# Side-chain changes in a nanobody against a colicin D immunity protein

The nanobody covers a mostly helical surface of its target, a colicin D immunity protein domain-containing protein. Aromatic and acidic side chains lie close together on these helices, and an adjoining loop, also rich in acidic residues, completes the site.

Target sequence: MSIDLINLAKSAAKKEITADDFETKFFEGWRLEGESGVLAKDSKNIADCLYVIFDLAERYTSHPDRESYELDERALRAELEKALKNHGFL

Starting nanobody: QLQLVESGGGLVQAGGSMRLSCAASGSVAHKLYGWHRQAPGKQRELVAAIFLGSTDYDDSVKGRFTISRDNTKNTVYLQMNSLKVEDTAVYYCARLFVLLPDIAYWGQGTQVTVSS

A model of the two together, with the target as the first chain:
């Protein structure tokens, strides 16, 4: 369920899961919800938030030699929190 | 800085096969990767891309080329079968972004030469 992806991002923002665990679960959940048609049923607000979260997850890397547009764990959590607040989920 | 190192290129006869490898210094899982090629005097063009469980191919190589990856080795592959002289090019591995189309990281390239 797409609200499950929002809740996953909340857990990552609150340091309840690692950034690597978030990345893995987010993309697996995105793929499954896309295949099942669940993503297509999301409200505009949920869909807009997930689009931002997708961008953030795609830019996350655990690699210490990262590029300027890439995010480490600390930056990922901060950006997830901001996206969730901006869309009324935190 | 992400490092991408291509290998596996060389000289091959038309009708032959070749596999290119792209060793990445970071994870290839959950990332958009592509193979591009640039023939002499031509623009660099996307040949194949892989993201999550999906692959996509340029029409000119569909059915002959296969992109794949090994997440445990952080390596992306391009299997090239039924090679034609017009496949002659420098092949580049690229790390790409679904939502940031202006951003790409390139390897050094590996030459593929198909002789008749």
């Amino acid at each position: 369920m797409s609200i499950d992806l929002i809740n996953l991002a909340k857990s990552a923002a609150k340091k309840e899961i690692t950034a690597d665990d978030f990345e893995t679960k987010f993309f697996e959940g995105w793929r499954l919800e896309g295949e099942s048609g669940v993503l297509a049923k999301d409200s505009k607000n949920i869909a807009d938030c997930l689009y931002v979260i997708f961008d953030l997850a795609e830019r996350y890397t655990s690699h210490p030699d990262r590029e300027s547009y890439e995010l480490d764990e600390r930056a990922l959590r901060a950006e997830l929190e901001k996206a969730l607040k901006n869309h009324g989920f935190l | 800085q992400l490092q991408l190192v291509e290998s596996g290129g060389g000289l091959v006869q038309a009708g032959g096969s070749m596999r290119l490898s792209c060793a990445a210094s970071g994870s290839v899982a959950h990332k958009l990767y592509g193979w591009h090629r640039q023939a002499p005097g031509k623009q660099r063009e996307l040949v194949a891309a892989i993201f999550l469980g999906s692959t996509d191919y340029d029409d000119s190589v569909k059915g002959r080329f296969t992109i794949s990856r090994d997440n445990t080795k952080n390596t992306v592959y391009l299997q090239m079968n039924s090679l034609k002289v017009e496949d002659t090019a420098v092949y580049y591995c690229a790390r790409l972004f679904v939502l940031l189309p202006d951003i790409a990281y390139w390897g050094q390239g590996t030459q593929v030469t198909v002789s008749s």

Residues are numbered sequentially along each chain, not by an antibody scheme. In the starting design, binder His30 in CDR1 and Phe51 and Leu52 in CDR2 gather around target Phe27, while binder Lys31 forms a salt bridge with target Glu23. CDR3 lies across the target helix that runs through Tyr51 and Arg59, and framework residues Gln1 and Ser25 of the binder reach the loop.

All structures and binding effects described here, however plausible, are computed predictions and have not been measured. Each trial alters the best design so far, called the parent, and is compared with it.

## 1. I103L

The CDR3 change I103L ranks better and is carried forward. Leucine rests against target Tyr69, as isoleucine does, and binder Tyr105 gains a hydrogen bond to target Glu70. Moving the side-chain branch away from the backbone may let this end of CDR3 settle more comfortably against the target loop.

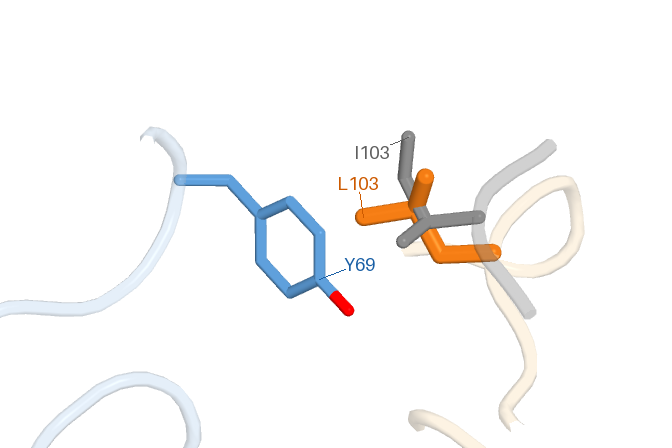
I103L beside target Tyr69, with the old side chain in gray, the new one in orange and the target in blue. The close-ups each come from a single predicted structure, whose polar contacts are dashed; the text follows the consensus of the predictions, so the two can differ.

## 2. L99T and L103P

Together, L99T and L103P in CDR3 rank far lower, and no reliable binding geometry emerges. In the parent, Leu99 lies against target Tyr51, Phe54 and Asp55, and Leu103 against target Tyr69. Threonine offers less nonpolar surface and proline restricts the backbone, so either could be responsible.

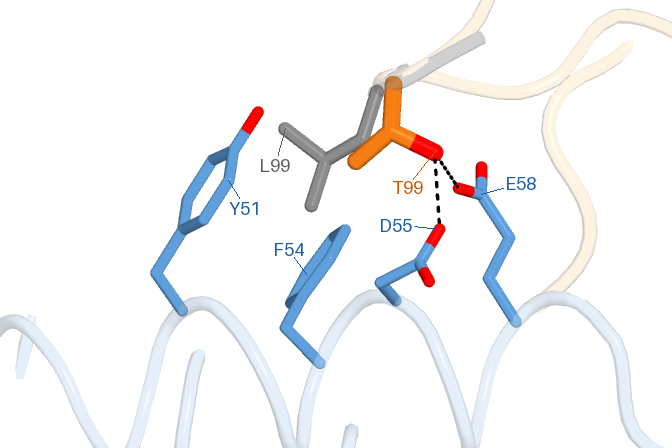
L99T with target Tyr51, Phe54, Asp55 and Glu58.

## 3. L100V and L103D

The CDR3 pair L100V and L103D is computed to be strongly unfavorable, leaving the nanobody's placement uncertain. Valine shortens the side chain that reaches target Arg59. Aspartate replaces a nonpolar partner of target Tyr69 with a negative charge, which the acidic loop probably tolerates poorly, although the two effects cannot be separated.

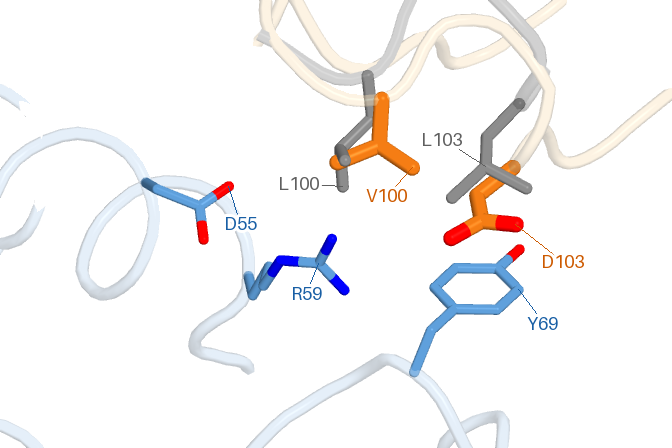
L100V and L103D with target Asp55, Arg59 and Tyr69.

## 4. L52D and L99N

With L52D in CDR2 and L99N in CDR3, the design ranks far worse and has no dependable bound structure. The parent's Leu52 touches target Phe27 and Arg31, so both leucines normally cover aromatic rings. Polar replacements are costly to remove from water, which may outweigh any attraction between the aspartate and target Arg31.

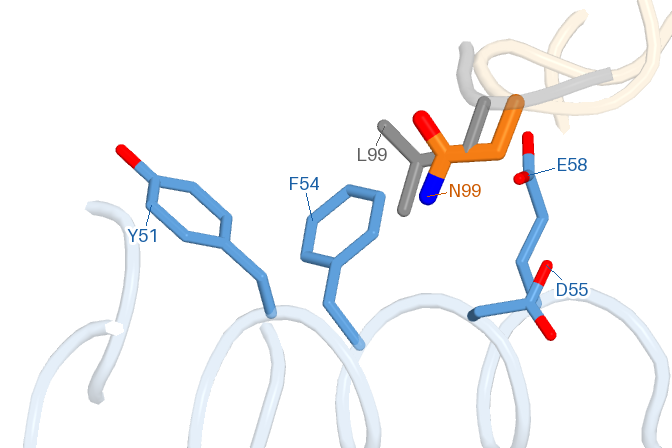
L99N with target Tyr51, Phe54, Asp55 and Glu58.

## 5. K31I and L96A

Combining K31I in CDR1 with L96A in CDR3 ranks lower. Isoleucine only grazes target Glu23, where lysine makes a salt bridge, and binder Phe51 loses its contact with target Phe27. Binder position 96 has little contact with target Glu58 before or after. The lost charge pair is the likelier cause, though alanine could also alter the shape of CDR3.

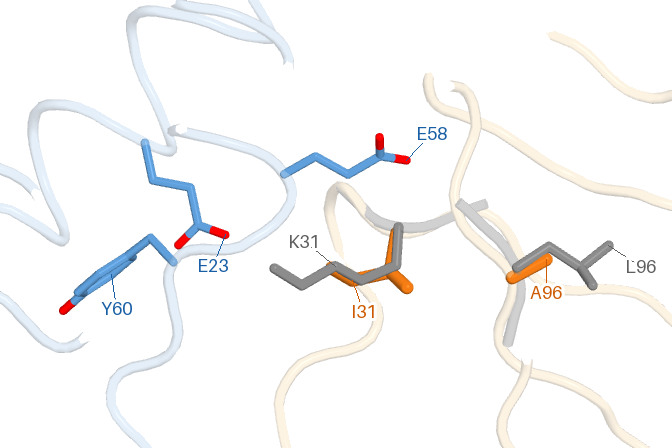
K31I and L96A with target Glu23, Glu58 and Tyr60.

## 6. K31L and Y105F

The variant carrying K31L and Y105F ranks much worse, and its position on the target is unresolved. Leucine cannot keep the salt bridge to target Glu23. At the end of CDR3, phenylalanine retains a ring but lacks the hydroxyl of Tyr105, a residue that hydrogen-bonds to target Tyr69 and Glu70 in the parent. Losing polar interactions at two separate places plausibly explains the drop.

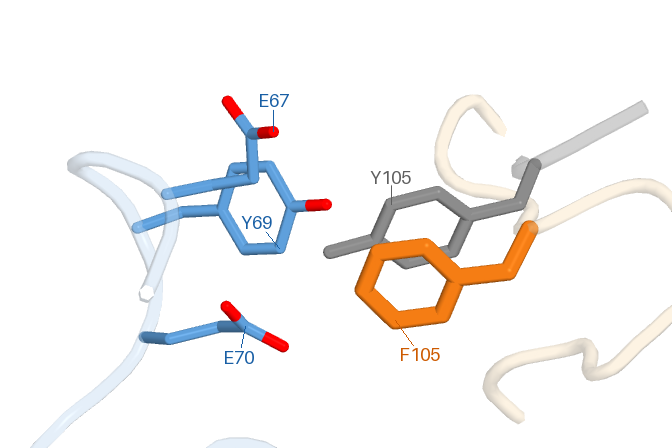
Y105F with target Glu67, Tyr69 and Glu70.

## 7. V98P

On its own, V98P is computed to be highly unfavorable, with no trustworthy model of the complex. In the parent's CDR3, Val98 sits against target Phe54 and Glu58, and its backbone hydrogen-bonds to that glutamate. Proline has no amide hydrogen to donate and limits backbone angles, so it probably disrupts both this bond and the local loop shape.

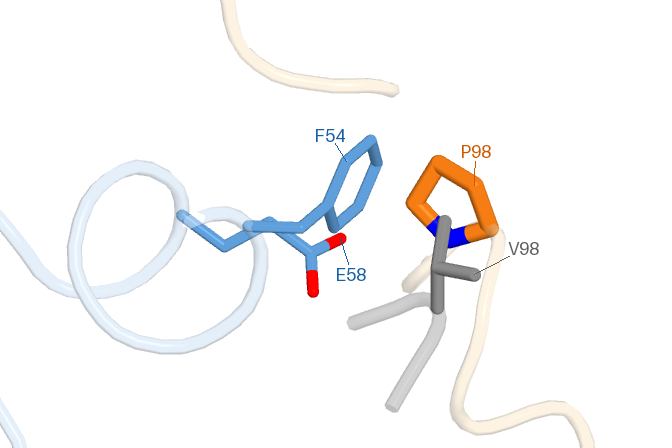
V98P with target Phe54 and Glu58.

## 8. V98A and L103M

V98A with L103M ranks about level with the parent, which is retained. Alanine gives up packing against target Glu58 but keeps the backbone hydrogen bond to it and the contact with target Phe54. Methionine still meets target Tyr69, and binder Tyr105 adds contact with target Glu70. Set beside the proline result, this suggests that the backbone at position 98 matters more than side-chain size, unless the two changes offset each other.

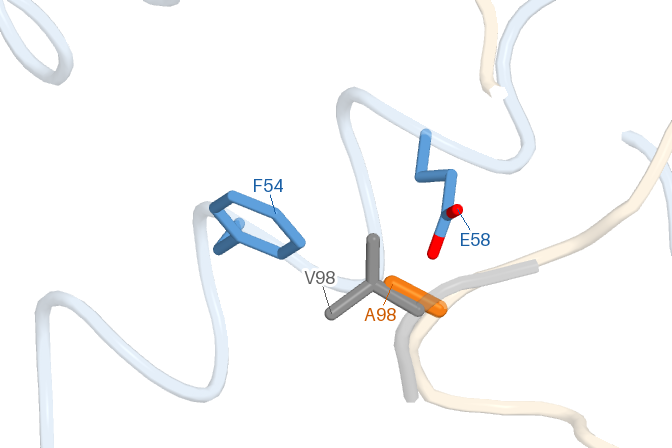
V98A with target Phe54 and Glu58.

## 9. V28I and D102E

V28I in CDR1 and D102E in CDR3 together rank higher, and both join Leu103 in the parent. Neither position makes a lasting contact with the target before or after, although binder Tyr105 gains packing against target Glu70. Direct contacts do not explain the result, which may reflect a shift in loop conformation.

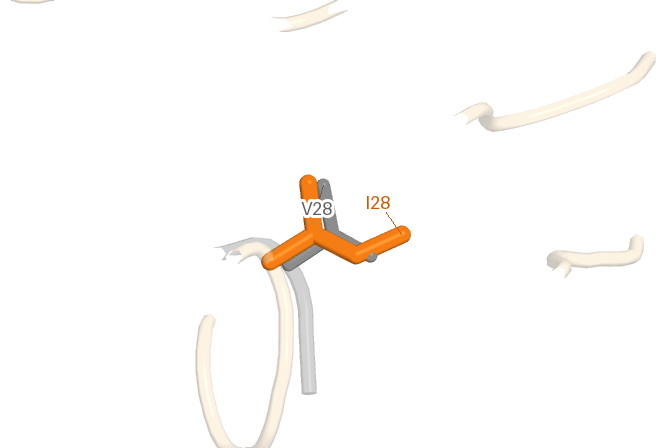
V28I, with no target residue near enough to be drawn.

## 10. L99Y

The single change L99Y ranks far below the parent. Tyrosine keeps the contacts with target Tyr51 and Phe54 and the backbone hydrogen bond to target Glu58, but no longer touches target Asp55. Binder Tyr105 also trades its packing against target Glu70 for a hydrogen bond to target Tyr69. These differences look modest for so large a drop, which suggests that the site fits leucine's shape better than a long, flat ring.

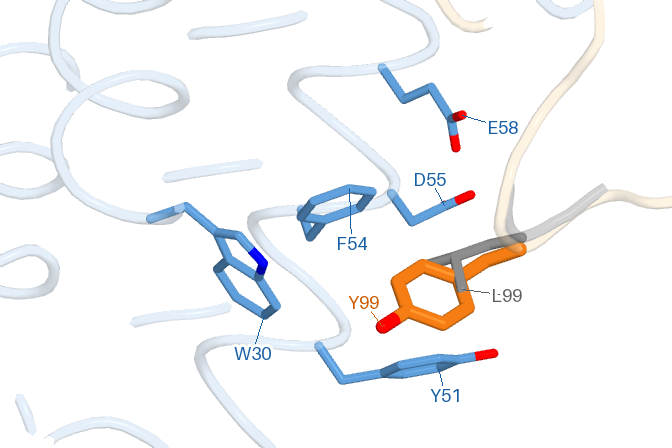
L99Y with target Trp30, Tyr51, Phe54, Asp55 and Glu58.

## 11. F97N

F97N in CDR3 is computed to be very unfavorable, and the nanobody cannot be placed with confidence. The parent's Phe97 spans target Glu58 on the helix and Tyr69 on the loop. Asparagine is probably too small and polar to bridge these two parts of the site.

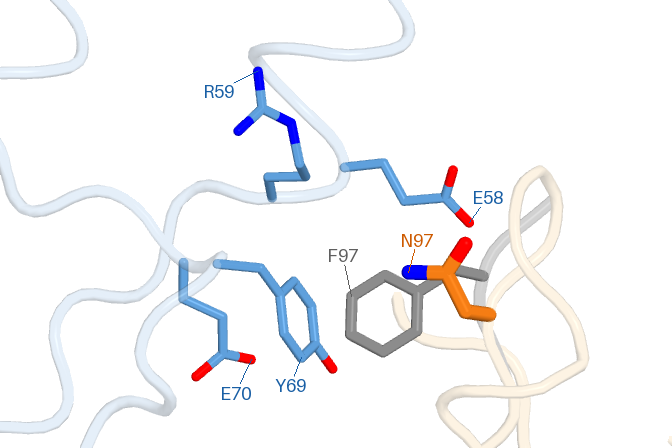
F97N with target Glu58, Arg59, Tyr69 and Glu70.

## 12. L100Y and Y105W

A design with L100Y and Y105W ranks worse. Binder position 100 leaves target Arg59 to touch and hydrogen-bond to target Asp55. Binder Trp105 spreads over target Glu67, Tyr69 and Glu70, but hydrogen-bonds to Tyr69 in place of Glu70. Binder Lys31 also gains a bond to the backbone of target Tyr60. The added contacts may not make up for those lost, though neither change is tested alone.

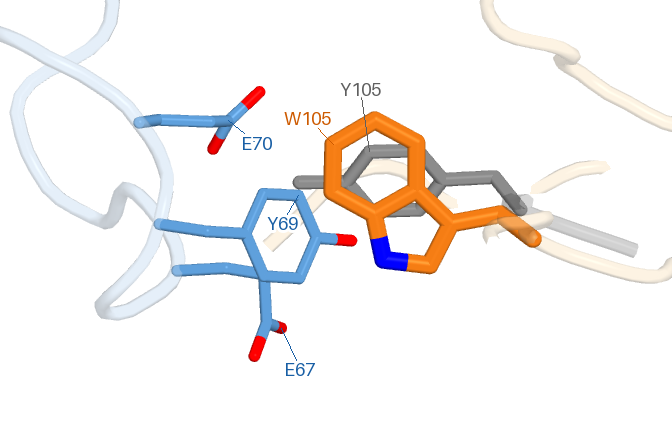
Y105W with target Glu67, Tyr69 and Glu70.

## 13. S54R and L100H

The combination of S54R and L100H is computed to be favorable and becomes the parent. Histidine exchanges leucine's contact with target Arg59 for a hydrogen bond to target Asp55, while binder Phe97 takes up contact with that arginine. Binder position 54, in CDR2, has no persistent partner as serine or arginine. The gain could come from the new CDR3 contacts, from longer-range attraction between arginine and the acidic target, or from both.

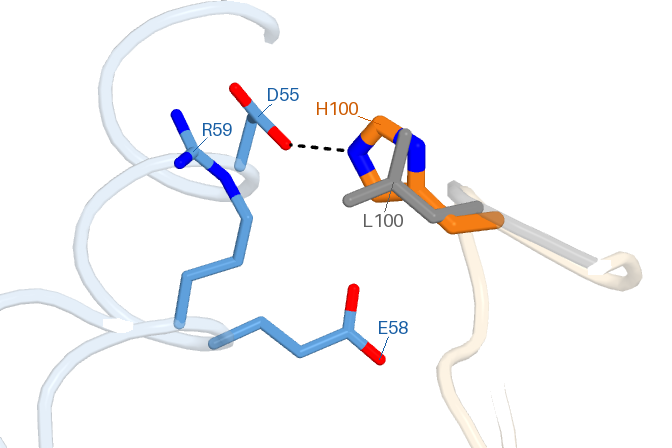
L100H with target Asp55, Glu58 and Arg59.

## 14. F51Y and L99D

Pairing F51Y with L99D ranks far lower and yields no well-defined complex. Tyrosine adds a hydroxyl to the CDR2 ring that lies against target Phe27 and Phe54. Aspartate would put a negative charge at leucine's site, beside target Asp55 and Glu58. Repulsion there is a plausible cause, but F51Y may contribute.

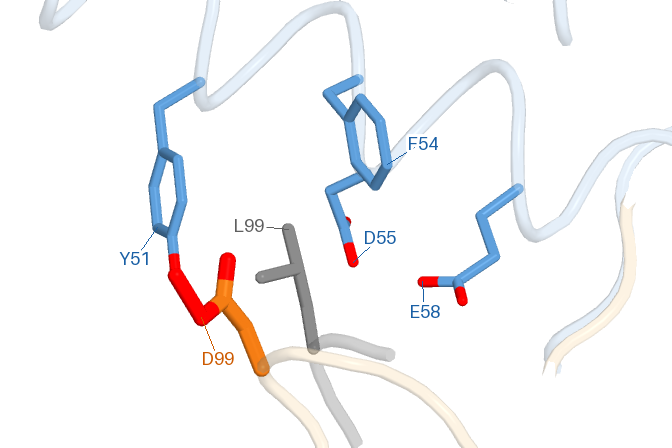
L99D with target Tyr51, Phe54, Asp55 and Glu58.

## 15. L52W and L99I

L52W and L99I jointly rank much worse. Tryptophan stays on target Phe27 but leaves target Arg31 for Thr24 and Glu28, while isoleucine keeps all of leucine's partners. Farther away, binder Gln1 loses packing against target Asp65, and binder Tyr105 loses its contact with target Glu67 and its hydrogen bond to Glu70. The larger ring or the altered branching may shift the nanobody enough to loosen its fit to the target loop.

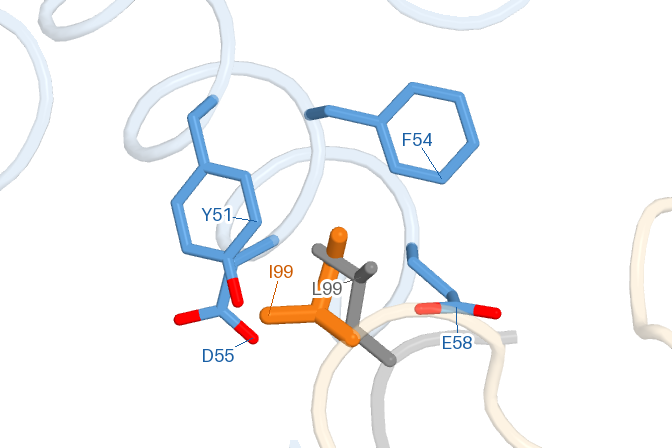
L99I with target Tyr51, Phe54, Asp55 and Glu58.

## 16. L32A

The CDR1 change L32A ranks lower. Neither side chain consistently touches the target, yet the interface rearranges. Binder Gln1 loses packing and one hydrogen bond with target Asp65, and binder Phe97 leaves target Arg59. In return, Gln1 bonds to target Tyr69 and binder Leu2 meets target His63. Leu32 may therefore support the binding loops from within the nanobody.

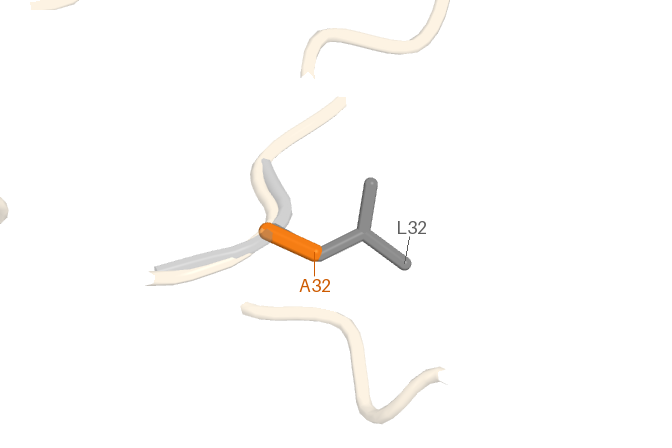
L32A, with no target residue near enough to be drawn.

## 17. F51W and Y105H

F51W with Y105H is computed to be strongly unfavorable. Tryptophan keeps phenylalanine's partners, target Phe27 and Phe54. Histidine still touches target Glu67 and bonds to target Tyr69, but loses both interactions with target Glu70, and binder Phe97 parts from target Arg59. The penalty could reflect these losses, extra bulk at binder position 51, or both.

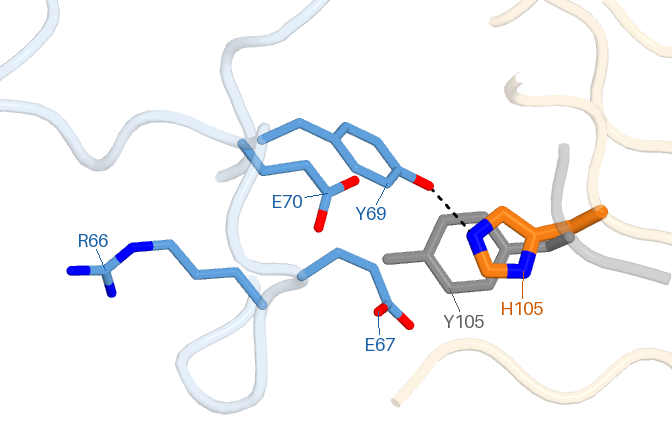
Y105H with target Arg66, Glu67, Tyr69 and Glu70.

## 18. F97Y and H100R

With F97Y and H100R, the design ranks better, and both changes are kept. Tyrosine preserves the ring contacts with target Glu58, Arg59 and Tyr69 and adds a hydrogen bond to target Glu70. Arginine replaces histidine's hydrogen bond to target Asp55 with a salt bridge, while lying against the like-charged target Arg59. Binder Gln1 also gains contact with target Arg66. The new interactions appear to outweigh any repulsion, although the share of each change is unknown.

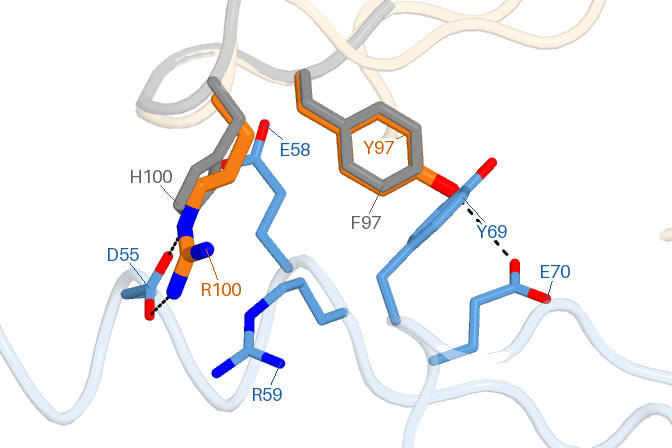
F97Y and H100R with target Asp55, Glu58, Arg59, Tyr69 and Glu70.

## The resulting design and the target's preferences

The best design of the series carries V28I, S54R, F97Y, L100R, D102E and I103L relative to the start. It ranks far higher than the starting nanobody, and its interface is predicted with confidence.

Final nanobody: QLQLVESGGGLVQAGGSMRLSCAASGSIAHKLYGWHRQAPGKQRELVAAIFLGRTDYDDSVKGRFTISRDNTKNTVYLQMNSLKVEDTAVYYCARLYVLRPELAYWGQGTQVTVSS

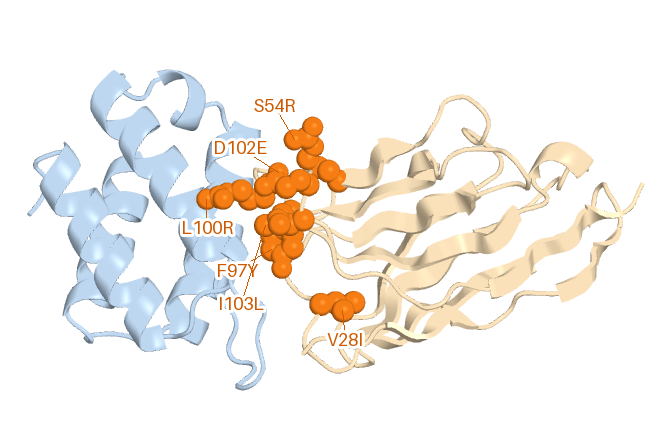
The whole final complex, with the target in pale blue, the binder in pale orange and the side chains that differ from the start as orange spheres.

The predictions favor an interface centered on CDR3, with the backbone of binder residues 98 and 99 hydrogen-bonded to target Glu58. Position 98 suits valine and appears to tolerate alanine, but not proline. Position 99 favors leucine against target Tyr51 and Phe54: every variant replacing it ranks far worse, though only tyrosine is tested alone. Position 97 favors an aromatic ring that spans helix and loop.

Around this center, the higher-ranked designs offer polar partners to the target's acids: binder Lys31 to Glu23, binder Arg100 to Asp55, and binder Tyr97 and Tyr105 to Glu70. They also keep binder Leu103 on target Tyr69, binder His30, Phe51 and Leu52 around target Phe27, and binder Leu32 as a likely internal support.

Although much of the evidence comes from paired changes, the predictions disfavor acidic or small polar residues at the nonpolar contacts, proline at binder positions 98 and 103, and tryptophan at 51, 52 or 105. Overall, they favor closely fitting nonpolar side chains on the target's aromatic rings, bordered by hydrogen-bond donors and positive charges facing its acids.